# A minibinder against a FeoA family protein from Synergistales

The site on this FeoA family protein from Synergistales poses a mixed chemical problem. Leucine, isoleucine and proline side chains lie among arginines and exposed backbone groups, so a binder must cover nonpolar surface while accommodating charges and hydrogen-bonding partners close by.

Target sequence: MKKVHVYNLKDLQNGVTAQIVQMPSGECRCRLEALGLREGKIIEKVSGMPFHGPITIIVDGRQIAIGWRISSRVIVKPLREFGHGA

Starting binder, a helical protein of 69 residues: PPETPEEREAREVAEIQRRSLARLAREGRSAREIAEIAALLFDDLPPPFGQRVREIVEEADPELAEILQ

Folding the sequences together gives this model.
């Protein structure tokens, strides 16, 4: 199996484009899917800090704002490898 | 008087969430579904910020305010 680098959405750097690889389970998942968040979707992180509140992302050309708890449960894979360790 | 950074952020987040919830209404989702999604979004924000965001949404959008009652 190929190893992939994945992150909680809260830890993604601003301006980075990533693919959603795992959504939270249960009713939270259905509600987030209604907002346009689903596995396989490409998103861009617009703003947010890991410890200070809302995360804003772009999905399907729209902004979505979610909180820290949700963003810690959405797992993403950046589309580009560079940017780490810089 | 200038806004605090916290109030500016609350207004920006509120507009994003208002647009999302209004879109769900335009797509024909039930008031119950919209209220449940709104509760998820507002409750995931730390208090009192989440409460302030909700208040701004309800002030800006009377139709959503009615749904969220």
């Amino acid at each position: 199996m190929k190893k992939v680098h994945v992150y909680n959405l809260k830890d993604l750097q601003n301006g980075v484009t990533a693919q959603i690889v795992q959504m939270p389970s249960g009713e939270c998942r259905c509600r987030l899917e209604a907002l346009g968040l689903r596995e396989g979707k490409i998103i861009e992180k617009v703003s947010g800090m890991p410890f200070h509140g809302p995360i804003t992302i772009i999905v399907d050309g729209r902004q979505i704002a979610i909180g820290w708890r949700i963003s810690s449960r959405v797992i993403v894979k950046p589309l580009r490898e560079f940017g780490h360790g810089a | 008087p200038p806004e605090t950074p916290e109030e500016r952020e609350a207004r920006e987040v509120a507009e994003i969430q208002r647009r999302s919830l209004a879109r769900l209404a335009r797509e024909g989702r039930s008031a119950r579904e919209i209220a449940e999604i709104a509760a998820l979004l507002f409750d995931d924000l730390p208090p009192p910020f989440g409460q302030r965001v909700r208040e701004i949404v309800e002030e800006a959008d009377p139709e959503l305010a009615e749904i969220l009652q």

All structures and effects described here come from computational prediction, and none has been measured in a binding experiment. Each design is made from the best design so far and compared with it.

## The two main binding helices

The first design makes the change E36W in binder helix 2, where the glutamate rests against target R31 and forms a salt bridge with it. The predicted effect is strongly negative. Tryptophan touches target E27 and R31, with a backbone hydrogen bond to R31, but cannot pair charges. Binder Q17 also loses its hydrogen bond and binder L40 its contact with target C28, suggesting that the bulky ring disturbs the wider fit.

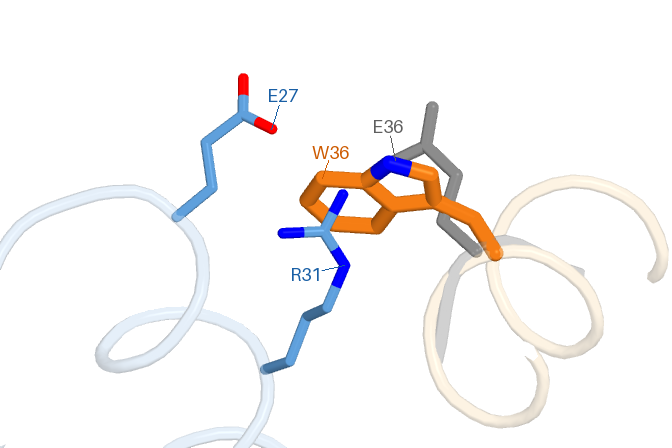
E36W near target E27 and R31, with the old side chain in gray, the new one in orange and target residues in blue. Only one of the repeated predictions is pictured each time, with dashes for its possible hydrogen bonds; the text counts only contacts that most of the models share.

In binder helix 1, I16 lies across the target strand at Q63, I64 and A65. Changing it to aspartate, I16D, brings a large predicted loss. The binder can no longer be placed with confidence, so its new contacts are unknown. A charge probably fares poorly where a hydrocarbon side chain covered the strand.

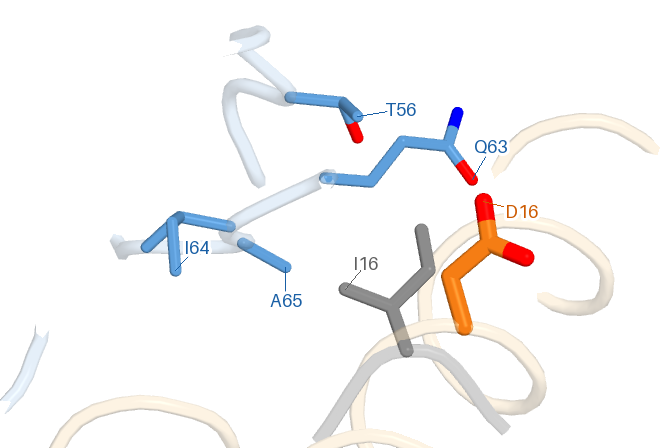
I16D, laid onto the earlier design's pose, with target T56, Q63, I64 and A65.

The next design pairs V13T with I37T. Binder V13 contacts target P54, while I37, in helix 2, contacts target R31 and L35. A large loss is predicted. T13 still reaches P54, but T37 retains only L35. Both changes put hydroxyl groups into largely nonpolar contacts, a plausible cost that cannot be divided between them.

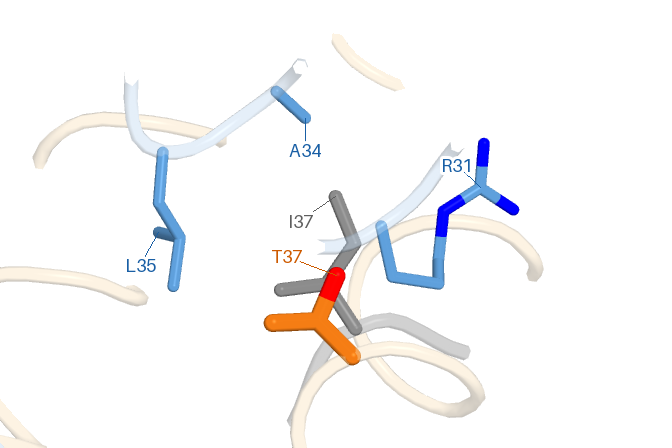
I37T with target R31, A34 and L35.

## The connecting loop and the target backbone

R29V changes a residue in the loop between binder helices 1 and 2, where arginine leans on target A34. The predicted effect is negative. Valine makes no lasting target contact, and binder L40 loses touch with target L32. The short, branched side chain probably lacks the reach, and may suit the loop less well.

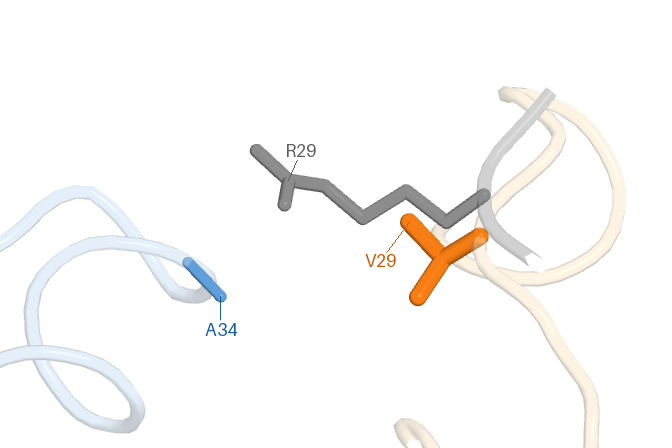
R29V with target A34.

I37H and D44G are made together in binder helix 2. I37 covers target R31 and L35, and D44 hydrogen-bonds to the backbone of target G67, R69 and I70. The result is a large predicted loss, with no reliable placement of the binder. Glycine removes the hydrogen-bonding side chain and tends to loosen helices, while histidine brings polarity to a nonpolar contact. Either could be responsible.

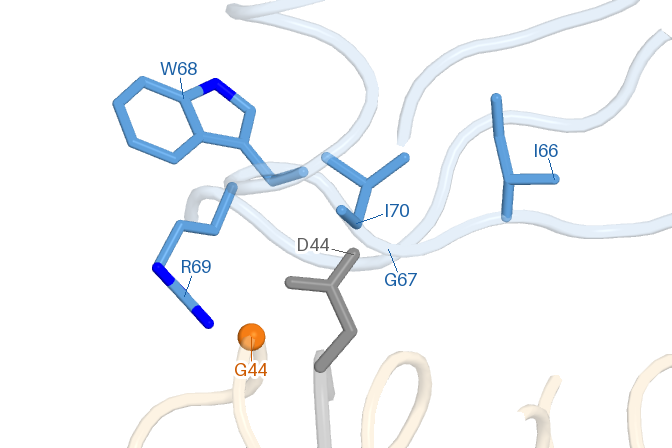
D44G with the target segment from I66 to I70.

D44Q alters only the binder aspartate that bonds to those backbone groups. This design shows a predicted loss. Glutamine still touches target G67, R69 and I70, but hydrogen-bonds only to I70. Backbone NH groups at the start of a helix, as here, typically favor a compact carboxylate, which a longer, neutral amide may imitate poorly.

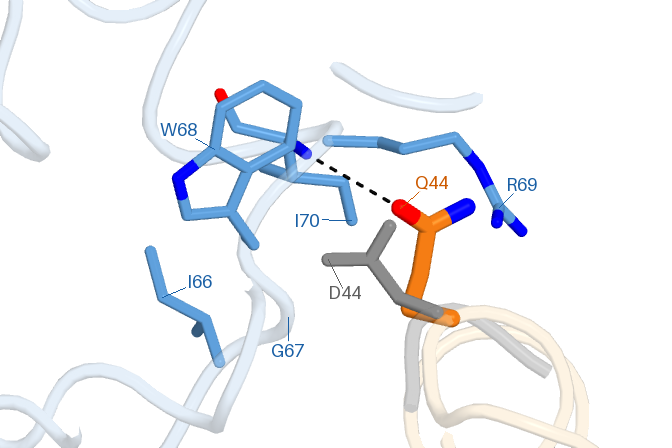
D44Q with target I66, G67, W68, R69 and I70.

Q17R is combined with E36L. Binder Q17, in helix 1, hydrogen-bonds to the backbone of target A65, and E36 pairs with target R31. Their joint predicted effect is negative. R17 and L36 touch the same partners without the polar bonds, and the binder shifts position. Giving up two directional interactions may explain the shift, though neither change is isolated.

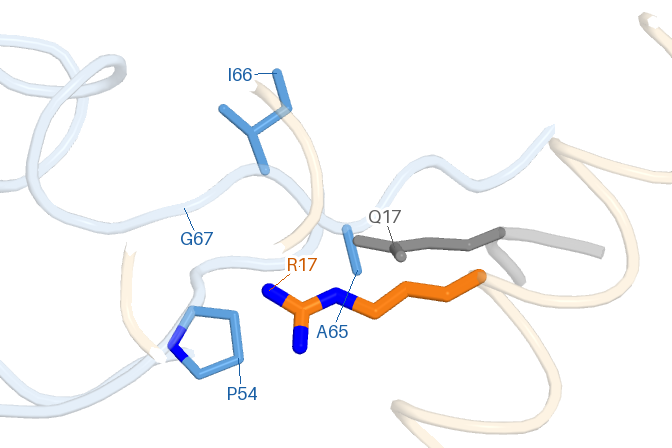
Q17R with target P54, A65, I66 and G67.

## The pocket beside target L32 and the helix 1 edge

Binder L40, in helix 2, sits in a pocket formed by target C28, R31, L32 and I70. The change L40F yields a predicted gain and is carried forward. Phenylalanine contacts the same residues, and its larger ring probably fills the space more completely. Binder L41 now reaches target I66, and binder E9 trades target P54 for M49. The salt bridge from binder E36 to target R31 disappears, so that pairing seems dispensable.

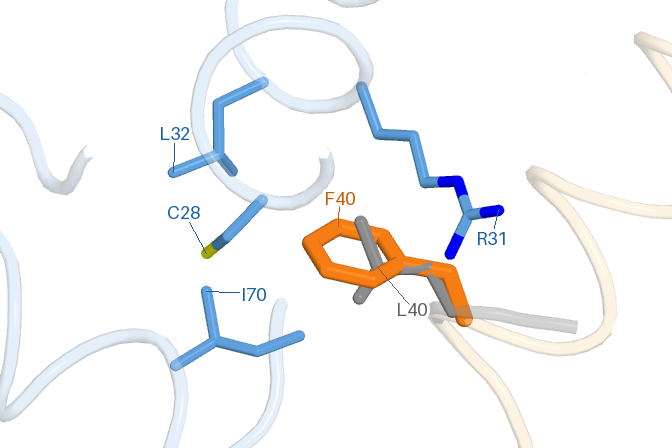
L40F with target C28, R31, L32 and I70.

S20A and L24Y both lie in binder helix 1. S20 only grazes target L35, Q63 and I64, while L24 rests on target A34. For this pair the predicted effect is strongly negative. A20 brushes only Q63 and I64, and Y24 moves to L35, hydrogen-bonding to its backbone. Binder L41 loses target I66. The larger tyrosine may unsettle the fit despite its new bond, but the alanine could also contribute.

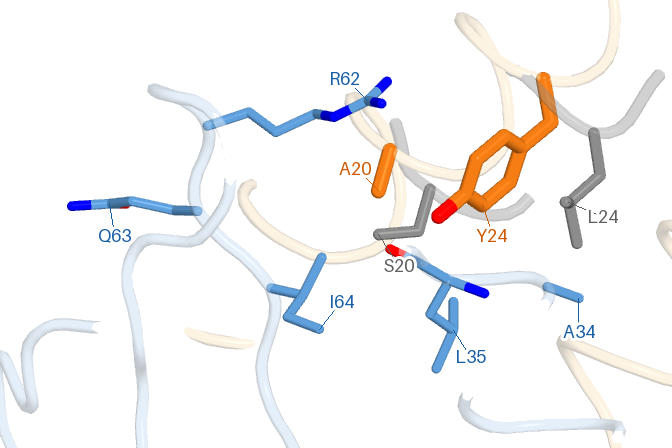
L24Y and S20A with target A34, L35, R62, Q63 and I64.

## The outer surface and the approach to the target helix

E66R reverses a charge in binder helix 4, where the glutamate has no persistent target contact. The prediction is essentially unchanged, and the change is not kept. Arginine makes no regular contact either, which probably explains the indifference.

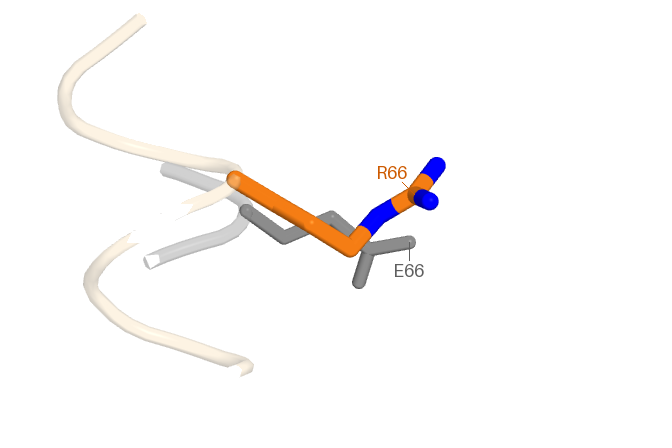
E66R, with no target residue close enough to be drawn.

R23E and I37D introduce two acids. Binder R23, in helix 1, lies against the similarly charged target R62, and I37 contacts target R31 and L35. The predicted loss is large. E23 hardly reaches R62, while D37 forms a salt bridge with R31 but abandons L35. Binder D44 also loses its bonds to the backbone of target W68 and R69. Matching charges apparently fails to repay the lost packing, although the share of each change is unknown.

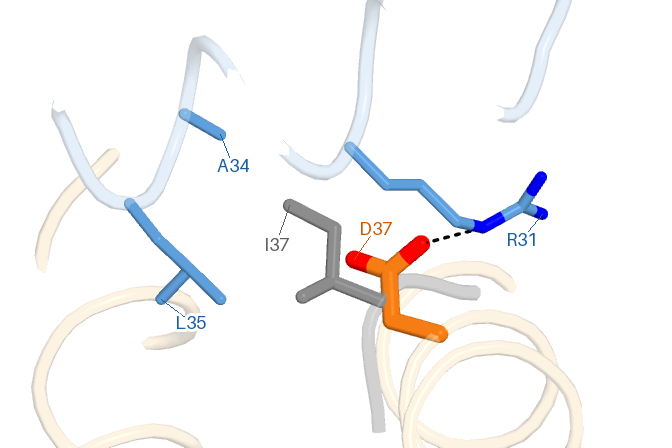
I37D with target R31, A34 and L35.

R29M places methionine at the binder loop position where arginine touches target A34. A predicted loss follows. Methionine makes only glancing contact with A34, and binder L24 loses that partner too. Since both a short and a long nonpolar replacement fall behind, length alone seems insufficient, and arginine's charged end may help position the loop.

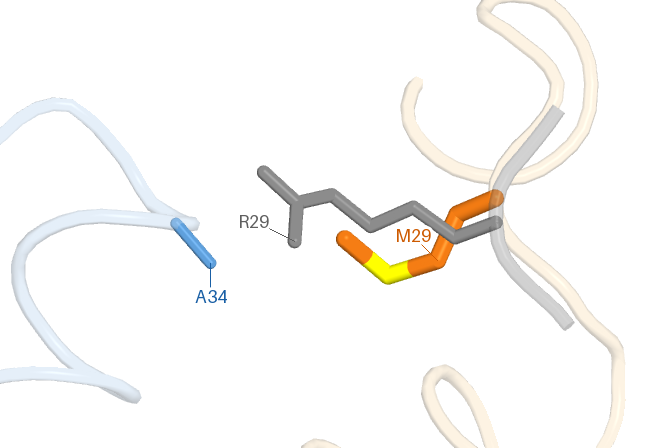
R29M with target A34.

S20T adds a methyl group to the binder serine that skims target L35, Q63 and I64. The predicted effect is neutral, and serine stays. Threonine touches the same residues just as lightly, suggesting some tolerance here. Binder L24 and I37 lose contacts while E36 regains its salt bridge, so a changed contact pattern need not mean a changed outcome.

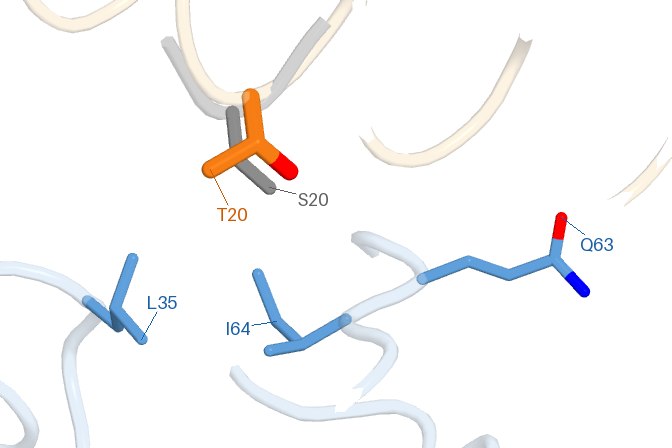
S20T with target L35, Q63 and I64.

## The helix 2 face and the patch around target P54

F40N puts asparagine in place of the binder ring that contacts target C28, R31, L32 and I70. The predicted effect is negative. Asparagine touches only R31. The order of phenylalanine, then leucine, with asparagine also behind phenylalanine, is consistent with a pocket that rewards nonpolar bulk.

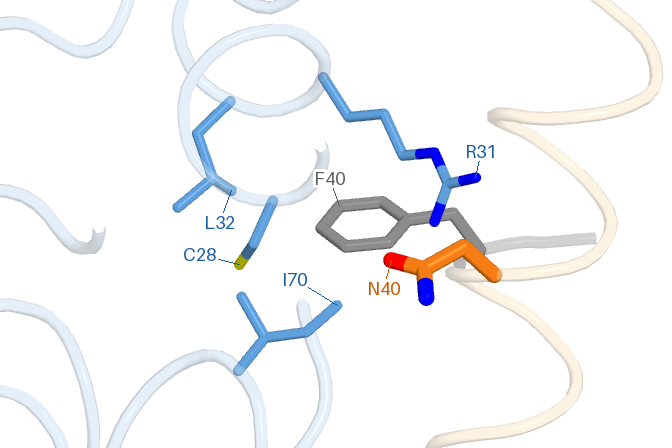
F40N with target C28, R31, L32 and I70.

E9A is made alongside Q51R. Binder E9, in helix 1, contacts target M49, whereas Q51, in helix 3, has no regular target partner. Together they give a predicted gain, and both are carried forward. A9 keeps the M49 contact, R51 makes no steady one, and binder L41 loses target I66. The contacts do not explain the gain. Removing a charge beside methionine or stabilizing the binder's helices might help, but neither change can be credited alone.

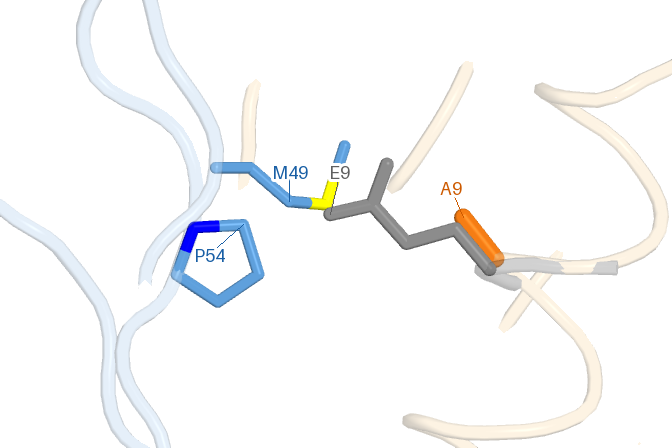
E9A with target M49 and P54.

L41F enlarges the binder helix 2 leucine that rests on target L35. The design registers a predicted loss. The ring contacts target P54, A65 and I66 instead, while binder I37 also leaves L35 and binder Q17 loses its bond to target A65. The ring appears to be accommodated at its neighbors' expense, so a change that helps at position 40 does not transfer to the next residue.

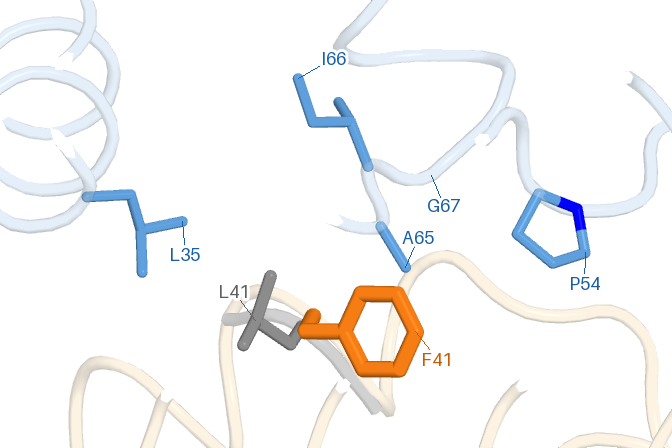
L41F with target L35, P54, A65, I66 and G67.

A9T and D44E are tested together. Binder A9 touches target M49. By this stage D44 contacts target G67, hydrogen-bonds to the backbone of W68, R69 and I70, and forms a salt bridge with R69. The predicted effect is strongly negative. T9 keeps its contact, but E44 merely touches I70, with none of the polar bonds. The extra methylene probably misplaces the carboxylate, in line with D44Q, although a contribution from threonine cannot be excluded.

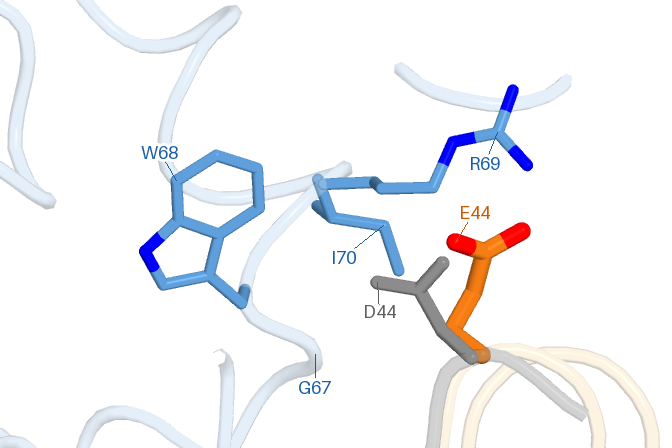
D44E with target G67, W68, R69 and I70.

F49H changes the phenylalanine in binder helix 3 that covers target M49 and P54. The outcome is a predicted loss. Histidine leaves M49 and only brushes P54. Its smaller, more polar ring is probably a poorer cover for this nonpolar patch.

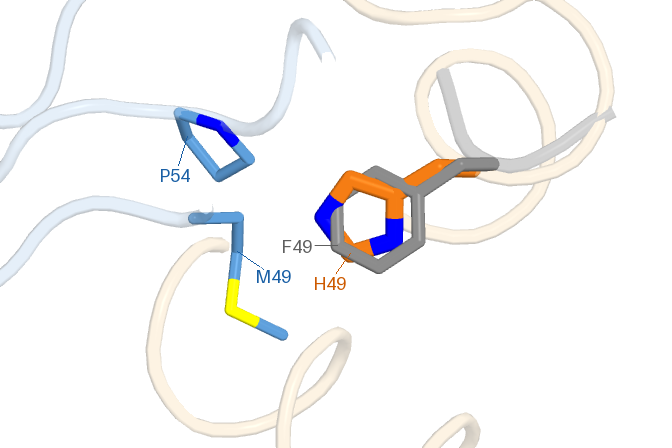
F49H with target M49 and P54.

## What the target favors

The best design overall carries E9A, L40F and Q51R. It shows a large predicted gain over the starting binder, and its interface is modelled with confidence.

Final sequence: PPETPEERAAREVAEIQRRSLARLAREGRSAREIAEIAAFLFDDLPPPFGRRVREIVEEADPELAEILQ

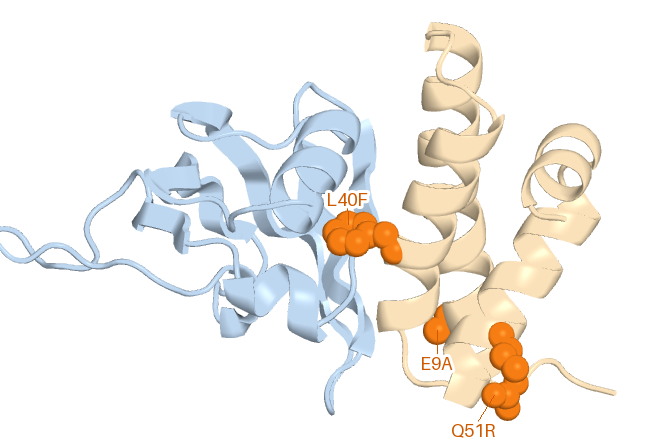
The whole final complex, with the target in pale blue, the binder in pale orange and side chains that differ from the start as orange spheres.

The predictions favor nonpolar packing around a precisely placed acid. Binder position 40 does best with phenylalanine in the pocket of target C28, R31, L32 and I70. Position 44 favors aspartate, whose length appears suited to the backbone of target W68 to I70. Isoleucine is preferred at position 16 against the target strand, leucine at 41 against target L35, phenylalanine at 49 over target M49 and P54, and arginine at 29 beside target A34.

Evidence from paired changes is less direct. It supports keeping binder V13, L24 and I37 as nonpolar contacts, Q17 for its backbone hydrogen bond, and A9 together with R51. Binder positions 20 and 66 tolerate the single changes tested there.

The predictions argue against polar or charged replacements for the packing residues, against tryptophan at binder position 36 or phenylalanine at 41, and against lengthening the side chain at 44. They also give no support to trading a nonpolar contact for a salt bridge merely because a target arginine is nearby.